The target was a bacterial HicA family toxin from a type II toxin-antitoxin system.

Target sequence: MKLPRDLSGEEVCRALKRLGFGFVRQTGSHRHYAKGALHPCVPMHRVIKPKTLQSILKQANISLEELLDNL

Starting antibody Fv: VH: QVQLVQSGAEVKKPGSSVKVSCKASGGDLRYSLFSWVRQAPGQGLEYLGEVRLLSGTANYNKKFKGRVTITADKSTSTAYMELSSLRSEDTAVYYCARLRAYSSDDDDGMDYWGQGTMVTVSS VL: DVVMTQSPLSLPVTLGQPASISCRSSQSLKDDDDDDYLNWFQQRPGQSPRRLIYKASNRDSGVPDRFSGSGSGTDFTLKISRVEAEDVGVYYCMQVLARTITFGQGTKLEIK

The two are predicted to dock like this:
């Protein structure tokens, strides 16, 4: 599945919340979430770069499909 | 290849509403984001907002707060823009577009624009 | 909102001569990886806009190599090395870093 090129930070945060992550804090432009030991950090930009999205998926231990299904 | 086809021209009276459609075809449209941009006669381009086709989630230019509603119908791959409380200064060509931030190496990275929809607001 | 300011707004050019269009943003368009989120568009008379340049300096497929983009941060330039008759139209810079997309005012290129 090809990485999307126009997901926003707000869309990613919404998907994380639907997947059971809780908001922790926002530090500057970055929102921090947690679910157990998993601590993804999302830049609150209009556009999330593909490699940043990959990093978020790794930090959250979720697949791209799981994220997209919860947008 | 992605194509964006918009609904036809409209003539409206001040105070009324207009709803423009944008049907997308071709390519992988599952998570496509569609923007609405307008251009008054002889003027520049102005962003109204956007919608994610799959989720229906919209983002708006706050300049149009309360007057613009942008929606999507994923079953027909169609985005809609509705502008209410029309004024003469809303006379413009309204474009839908799929705008990419940083890539053009294939069809997924390309920008696409609809043909435009003329909306004329006159008494 | 990020304000995009183009100059000149009107650009009469002799065929075969170079043209240069400036675009300035009120905020840096650079992200954490030093990419500049500035795109250039061409709108020919009676047509929809067409993207020429993405990320400040990358030419889209099918765009003639006489078009080039340069600049970084807040100052950007679109150049046409040798203007041809088909280049008549309005040119816009656009930023796509911020939540709200904004355009420059447009530069009308005419053959004099």

All structures and binding outcomes here were predicted by computer, and none was measured.

The first mutant changed L:aspartate 33 to glutamate (H: and L: mark the antibody's heavy and light chains, each numbered sequentially, and target residues carry no prefix). The aspartate had formed a salt bridge with Lys49. Predicted affinity was about the same, so the starting antibody remained the working design. Glutamate kept the bridge, suggesting room for either length of acid.

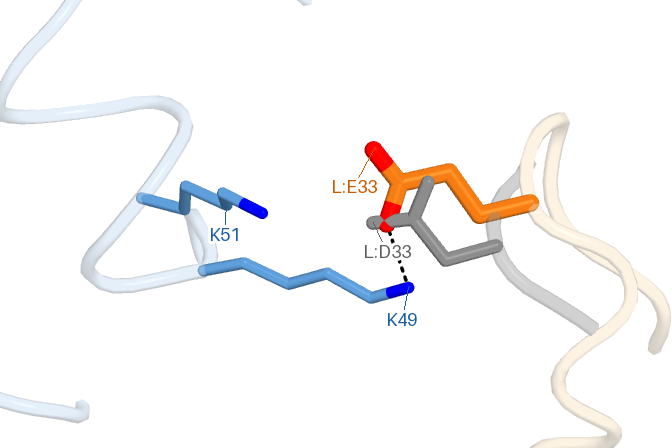
L:aspartate 33 to glutamate near Lys49 and Lys51, with the old side chain gray, the new one orange and target residues blue. These views use one predicted model apiece and draw its polar contacts as dashes; the text goes by what most predictions agree on, which may be fewer bonds.

Changing L:arginine 99 to isoleucine replaced a salt-bridge partner of Glu10. Predicted binding hardly moved, and the mutation was not kept. Isoleucine rested against Glu10, and L:Leu97 gained contact with His45, so packing may have made up for the lost charge pair.

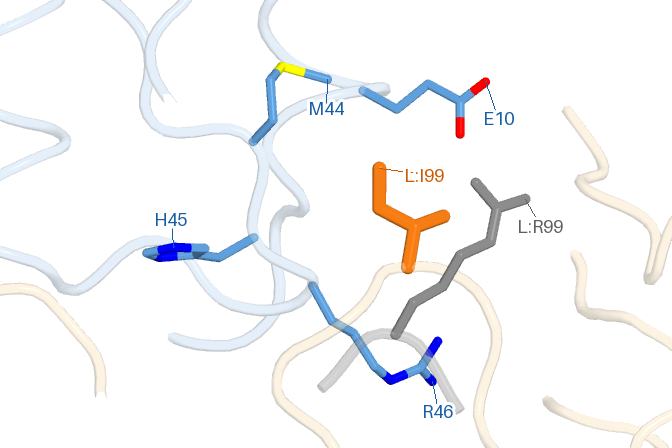
L:arginine 99 to isoleucine, with Glu10, Met44, His45 and Arg46.

Next came H:leucine 54 to methionine, H:aspartate 108 to glycine and L:tyrosine 37 to threonine. The leucine had grazed Leu68, the aspartate had paired with Arg5, and the tyrosine had lain against Lys49. This mutant was predicted to bind more weakly and was dropped. It gave no reliable bound structure, and the loss could not be assigned to one mutation.

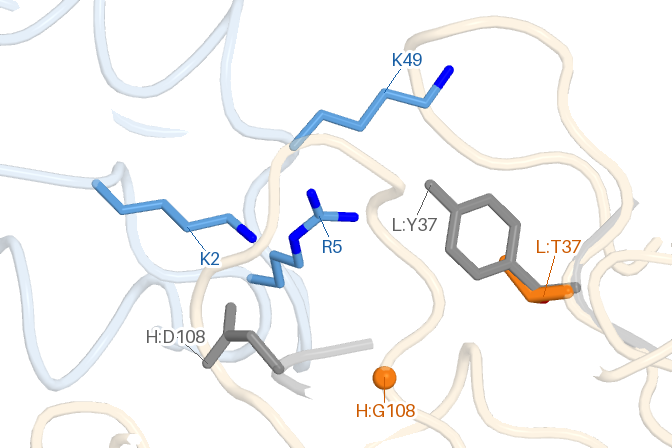
H:aspartate 108 to glycine and L:tyrosine 37 to threonine, overlaid on the working design's pose near Lys2, Arg5 and Lys49.

H:tyrosine 102 to phenylalanine removed the hydroxyl from a ring lying against Arg5, Val47 and Pro50. Expected affinity was essentially unchanged, so tyrosine stayed. The new ring touched Val47 and Lys49, and the hydroxyl appeared dispensable.

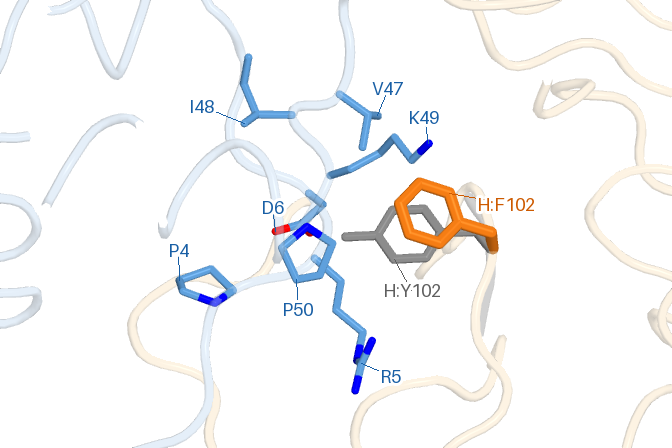
H:tyrosine 102 to phenylalanine, with Arg5, Val47, Lys49 and Pro50.

H:leucine 54 to arginine altered only the residue that grazed Leu68. It was expected to reduce affinity and was set aside. The complex could not be modelled with confidence, though a charged group may be poorly suited beside a nonpolar leucine.

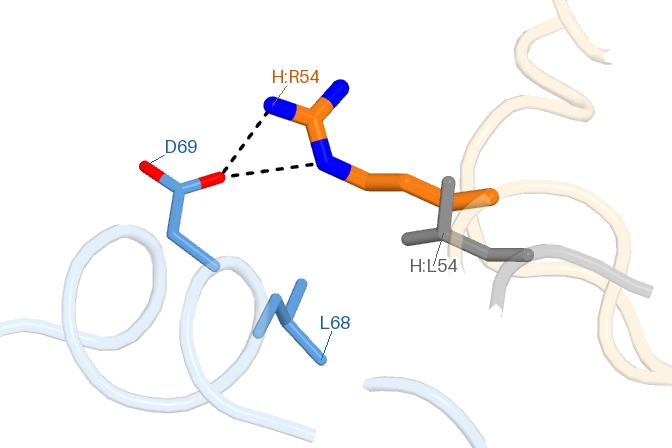
H:leucine 54 to arginine near Leu68 and Asp69.

Another mutant combined H:arginine 30 to asparagine, L:aspartate 33 to arginine and L:isoleucine 101 to valine. The originals had, respectively, brushed Met1, paired with Lys49 and leaned on Arg46. The result was a predicted loss, and none was kept. No dependable pose emerged. Arginine might have repelled Lys49, but its effect was not isolated.

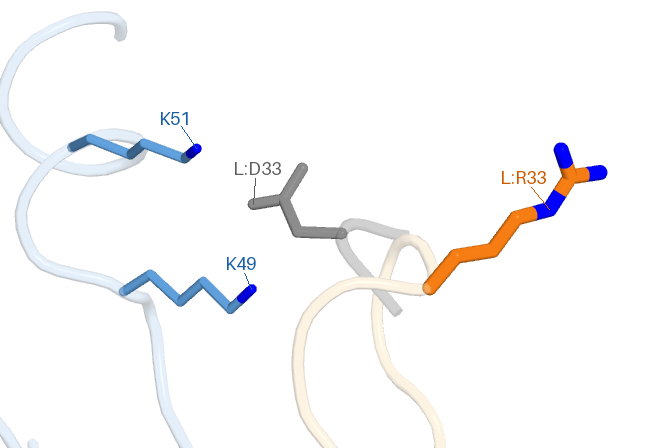
L:aspartate 33 to arginine, overlaid on the working design's pose near Lys49 and Lys51.

H:arginine 52 to serine came with H:threonine 57 to serine and H:arginine 100 to alanine. Both arginines had formed salt bridges with Asp6, and H:Arg52 had also reached Glu11, Leu7 and the Asp6 backbone. The threonine had hydrogen-bonded to Arg14. Predicted affinity was lower, and the working design stood. The bound structure was uncertain, but withdrawing two positive charges from an acidic patch was a plausible cause.

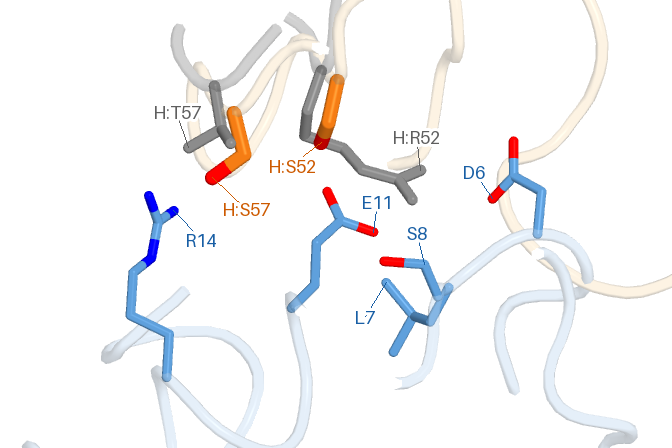
H:arginine 52 to serine and H:threonine 57 to serine, overlaid on the working design's pose near Asp6, Glu11 and Arg14.

L:aspartate 33 to serine and L:alanine 98 to serine changed a partner of Lys49 and a residue at the edge of Arg46. Predicted binding held steady, and neither was adopted. L:Ser33 hydrogen-bonded to Lys49, while L:Ser98 remained peripheral. A neutral polar group may have sufficed because L:Asp31 and L:Asp35 still paired with that lysine.

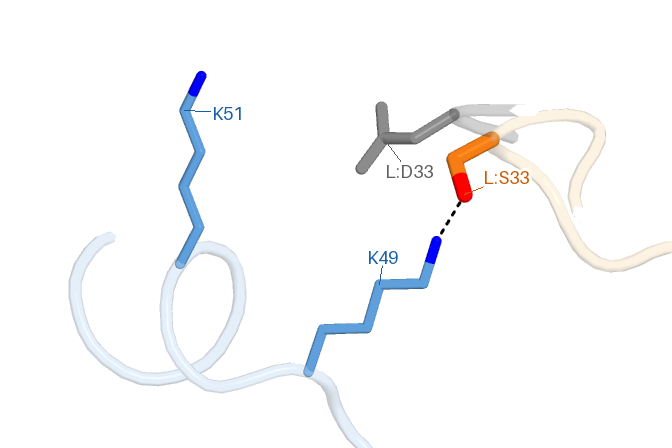
L:aspartate 33 to serine near Lys49 and Lys51.

H:leucine 33 to arginine and L:arginine 99 to tyrosine replaced a nonpolar contact with Asp6 and the bridge to Glu10. This mutant was predicted to bind far more tightly and became the working design. H:Arg33 formed a salt bridge with Asp6, hydrogen-bonded to the backbones of Asp6 and Arg46, and lay against Arg46 despite their like charges. L:Tyr99 hydrogen-bonded to the backbones of Glu10 and His45 and also touched Met44 and Arg46. Arginine probably suited the acidic Asp6 better than leucine had, although the two mutations were not tested separately.

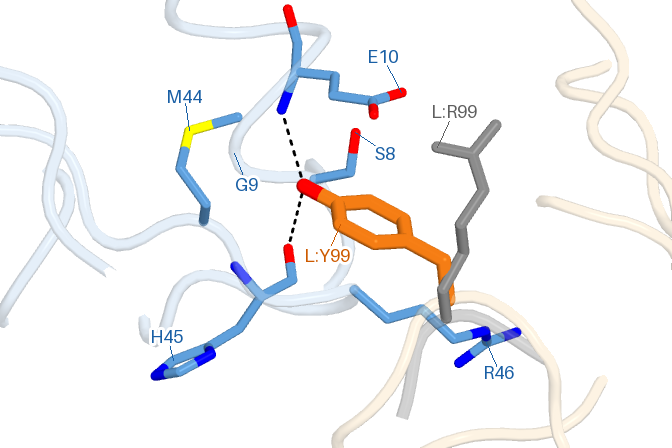
L:arginine 99 to tyrosine, with Glu10, Met44, His45 and Arg46.

L:alanine 98 to tyrosine enlarged the residue that skimmed Arg46. Predicted affinity was similar, so alanine remained. H:Asn59 gained a hydrogen bond to Glu10, but the ring itself scarcely met the target, which probably explained the lack of effect.

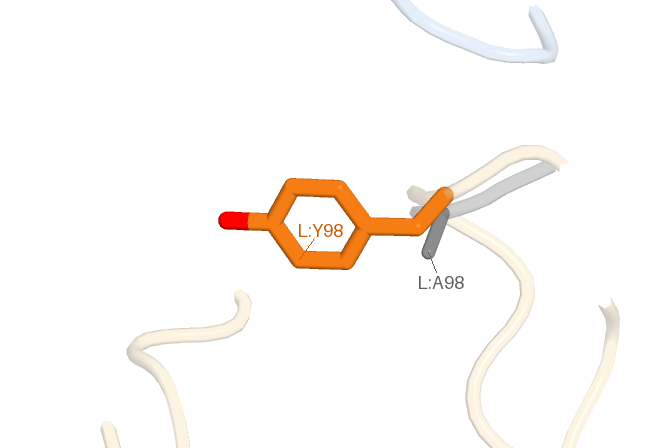
L:alanine 98 to tyrosine, with no target residue close enough to be drawn.

Then came H:serine 55 to threonine, H:threonine 57 to serine and H:aspartate 107 to glutamate. In the working design, H:Ser55 had lightly touched Glu11 and Arg14, H:Thr57 had only grazed Arg14, and H:Asp107 had lacked a steady contact. The combination was expected to enhance affinity, and all three were carried forward. H:Thr55 settled against Leu71 and H:Ser57 hydrogen-bonded to Arg14, while H:Glu107 found no stable partner. The added methyl group and the hydrogen bond were plausible contributors, though neither was isolated.

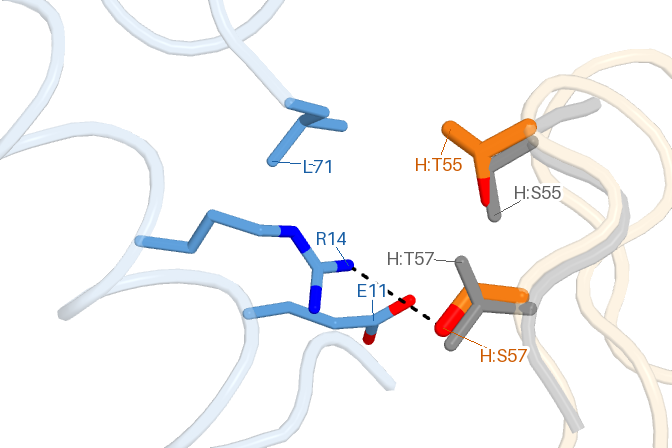
H:serine 55 to threonine and H:threonine 57 to serine, with Glu11, Arg14 and Leu71.

L:tyrosine 99 to threonine replaced the ring that touched Glu10, Met44, His45 and Arg46. It brought a predicted gain and entered the working design. Threonine made only glancing contacts, and H:Asp108 lost its bridge to Arg5, but the H:Leu99 backbone gained a hydrogen bond to Arg46. A smaller neighbor may have let Arg46 settle better, although the contacts did not fully explain the result.

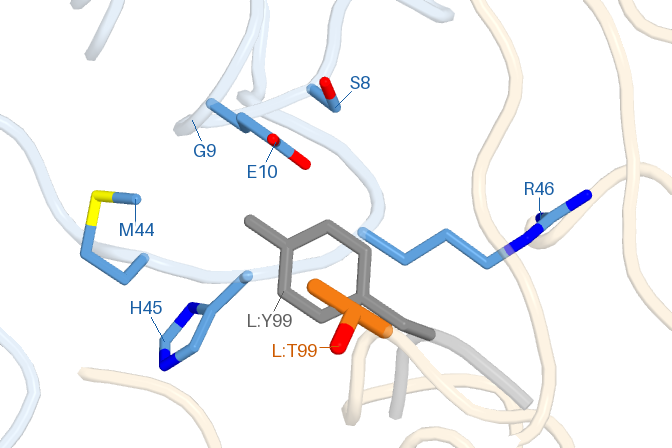
L:tyrosine 99 to threonine, with Glu10, Met44, His45 and Arg46.

H:arginine 52 to histidine and H:threonine 55 to tryptophan altered the bridges to Asp6 and Glu11 and the contact with Leu71. The pair was predicted to impair binding severely and was discarded. Histidine merely rested on Asp6, while tryptophan spread over Leu7, Leu68 and Leu71. H:Arg33 shifted its salt bridge from Asp6 to Glu11, and H:Ser57 lost its bond to Arg14. Extra nonpolar contact apparently could not replace the polar network.

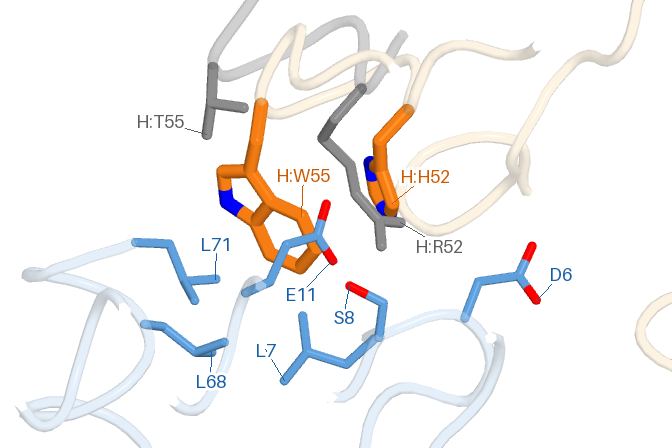
H:arginine 52 to histidine and H:threonine 55 to tryptophan, with Asp6, Leu7, Glu11, Leu68 and Leu71.

H:serine 35 to tyrosine was combined with H:serine 103 to threonine and L:aspartate 32 to glycine. The serines had brushed Arg46 and Arg5, respectively, and the aspartate had hydrogen-bonded to His30. Predicted affinity was much lower, and none was retained. Without a trustworthy pose, crowding of Arg46 by tyrosine and loss of the His30 bond remained only possibilities.

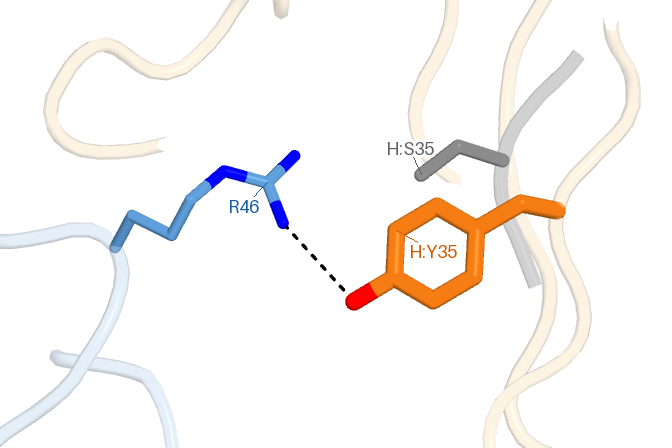
H:serine 35 to tyrosine near Arg46.

H:threonine 55 to tyrosine and L:alanine 98 to threonine changed the residues touching Leu71 and bordering Arg46. The mutant was predicted to bind more weakly and was left behind. Tyrosine kept the Leu71 contact and hydrogen-bonded to the Leu68 backbone, while L:Thr98 stayed marginal. However, H:Arg52 parted from Leu7, L:Tyr37 parted from Lys49, and L:Lys55 came near the like-charged Lys49. The larger side chains may have shifted the overall fit.

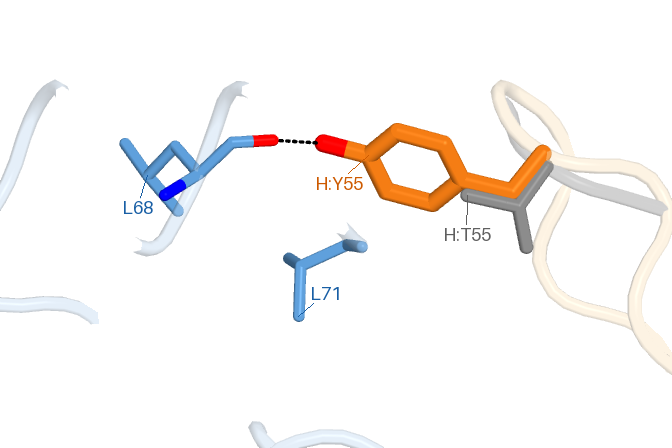
H:threonine 55 to tyrosine near Leu68 and Leu71.

L:leucine 97 to threonine changed a residue that lay against His45 and shared a backbone-to-backbone hydrogen bond with Arg46. The predicted loss was large, so leucine stayed. Threonine hardly reached either residue, and the bond from H:Leu99 to Arg46 also disappeared. Leucine's longer nonpolar side chain probably helped hold this target loop in place.

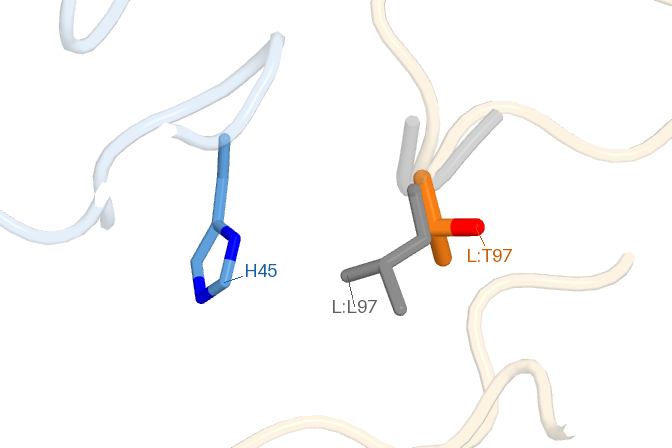
L:leucine 97 to threonine beside His45.

H:arginine 33 to glutamine and H:arginine 100 to histidine replaced two salt-bridge partners of Asp6, the first of which had also held Arg46. Together they were expected to reduce affinity sharply and were not adopted. Both new residues made only faint contacts, suggesting that largely neutral side chains could not stand in for the arginines around Asp6.

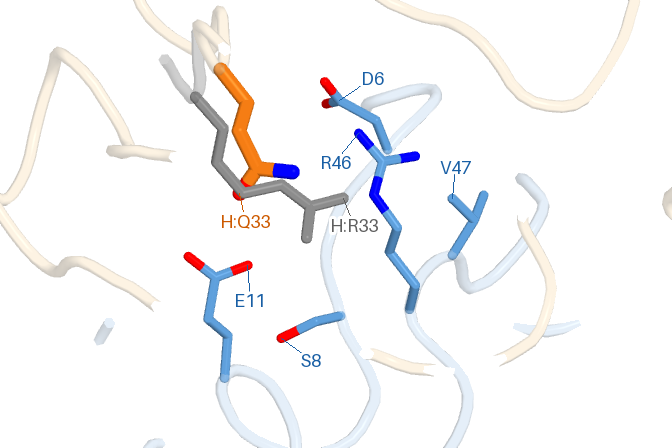
H:arginine 33 to glutamine, with Asp6, Glu11 and Arg46.

The best design carried H:leucine 33 to arginine, H:serine 55 to threonine, H:threonine 57 to serine, H:aspartate 107 to glutamate and L:arginine 99 to threonine. It was predicted to bind far more tightly than the starting antibody, with moderate confidence in the modelled interface.

Final antibody Fv: VH: QVQLVQSGAEVKKPGSSVKVSCKASGGDLRYSRFSWVRQAPGQGLEYLGEVRLLTGSANYNKKFKGRVTITADKSTSTAYMELSSLRSEDTAVYYCARLRAYSSDDEDGMDYWGQGTMVTVSS VL: DVVMTQSPLSLPVTLGQPASISCRSSQSLKDDDDDDYLNWFQQRPGQSPRRLIYKASNRDSGVPDRFSGSGSGTDFTLKISRVEAEDVGVYYCMQVLATTITFGQGTKLEIK

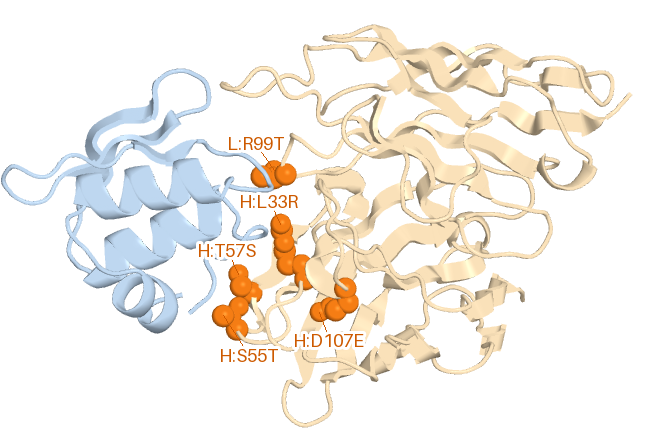
The final complex, with the target pale blue, the antibody pale orange and side chains that differ from the start as orange spheres.

Overall, the predictions favored arginines at H:33, H:52 and H:100 around the acidic patch of Asp6 and Glu11. They favored leucine at L:97 against His45, with Arg46 held by the acidic H:Glu50, the nonpolar L:Val96 and L:Ile101, and backbone hydrogen bonds. Lys49 was met by L:Asp31, L:Asp35 and L:Tyr37, while L:33 accepted either acid or serine. Small hydroxyl-bearing side chains suited H:55, H:57 and L:99, and H:102 took tyrosine or phenylalanine. The predictions argued against threonine at L:97 and arginine at H:54. On the less direct evidence of combined mutations, they also disfavored removing the arginines around Asp6, adding positive charge beside Lys49, and placing bulky rings at H:35 or H:55.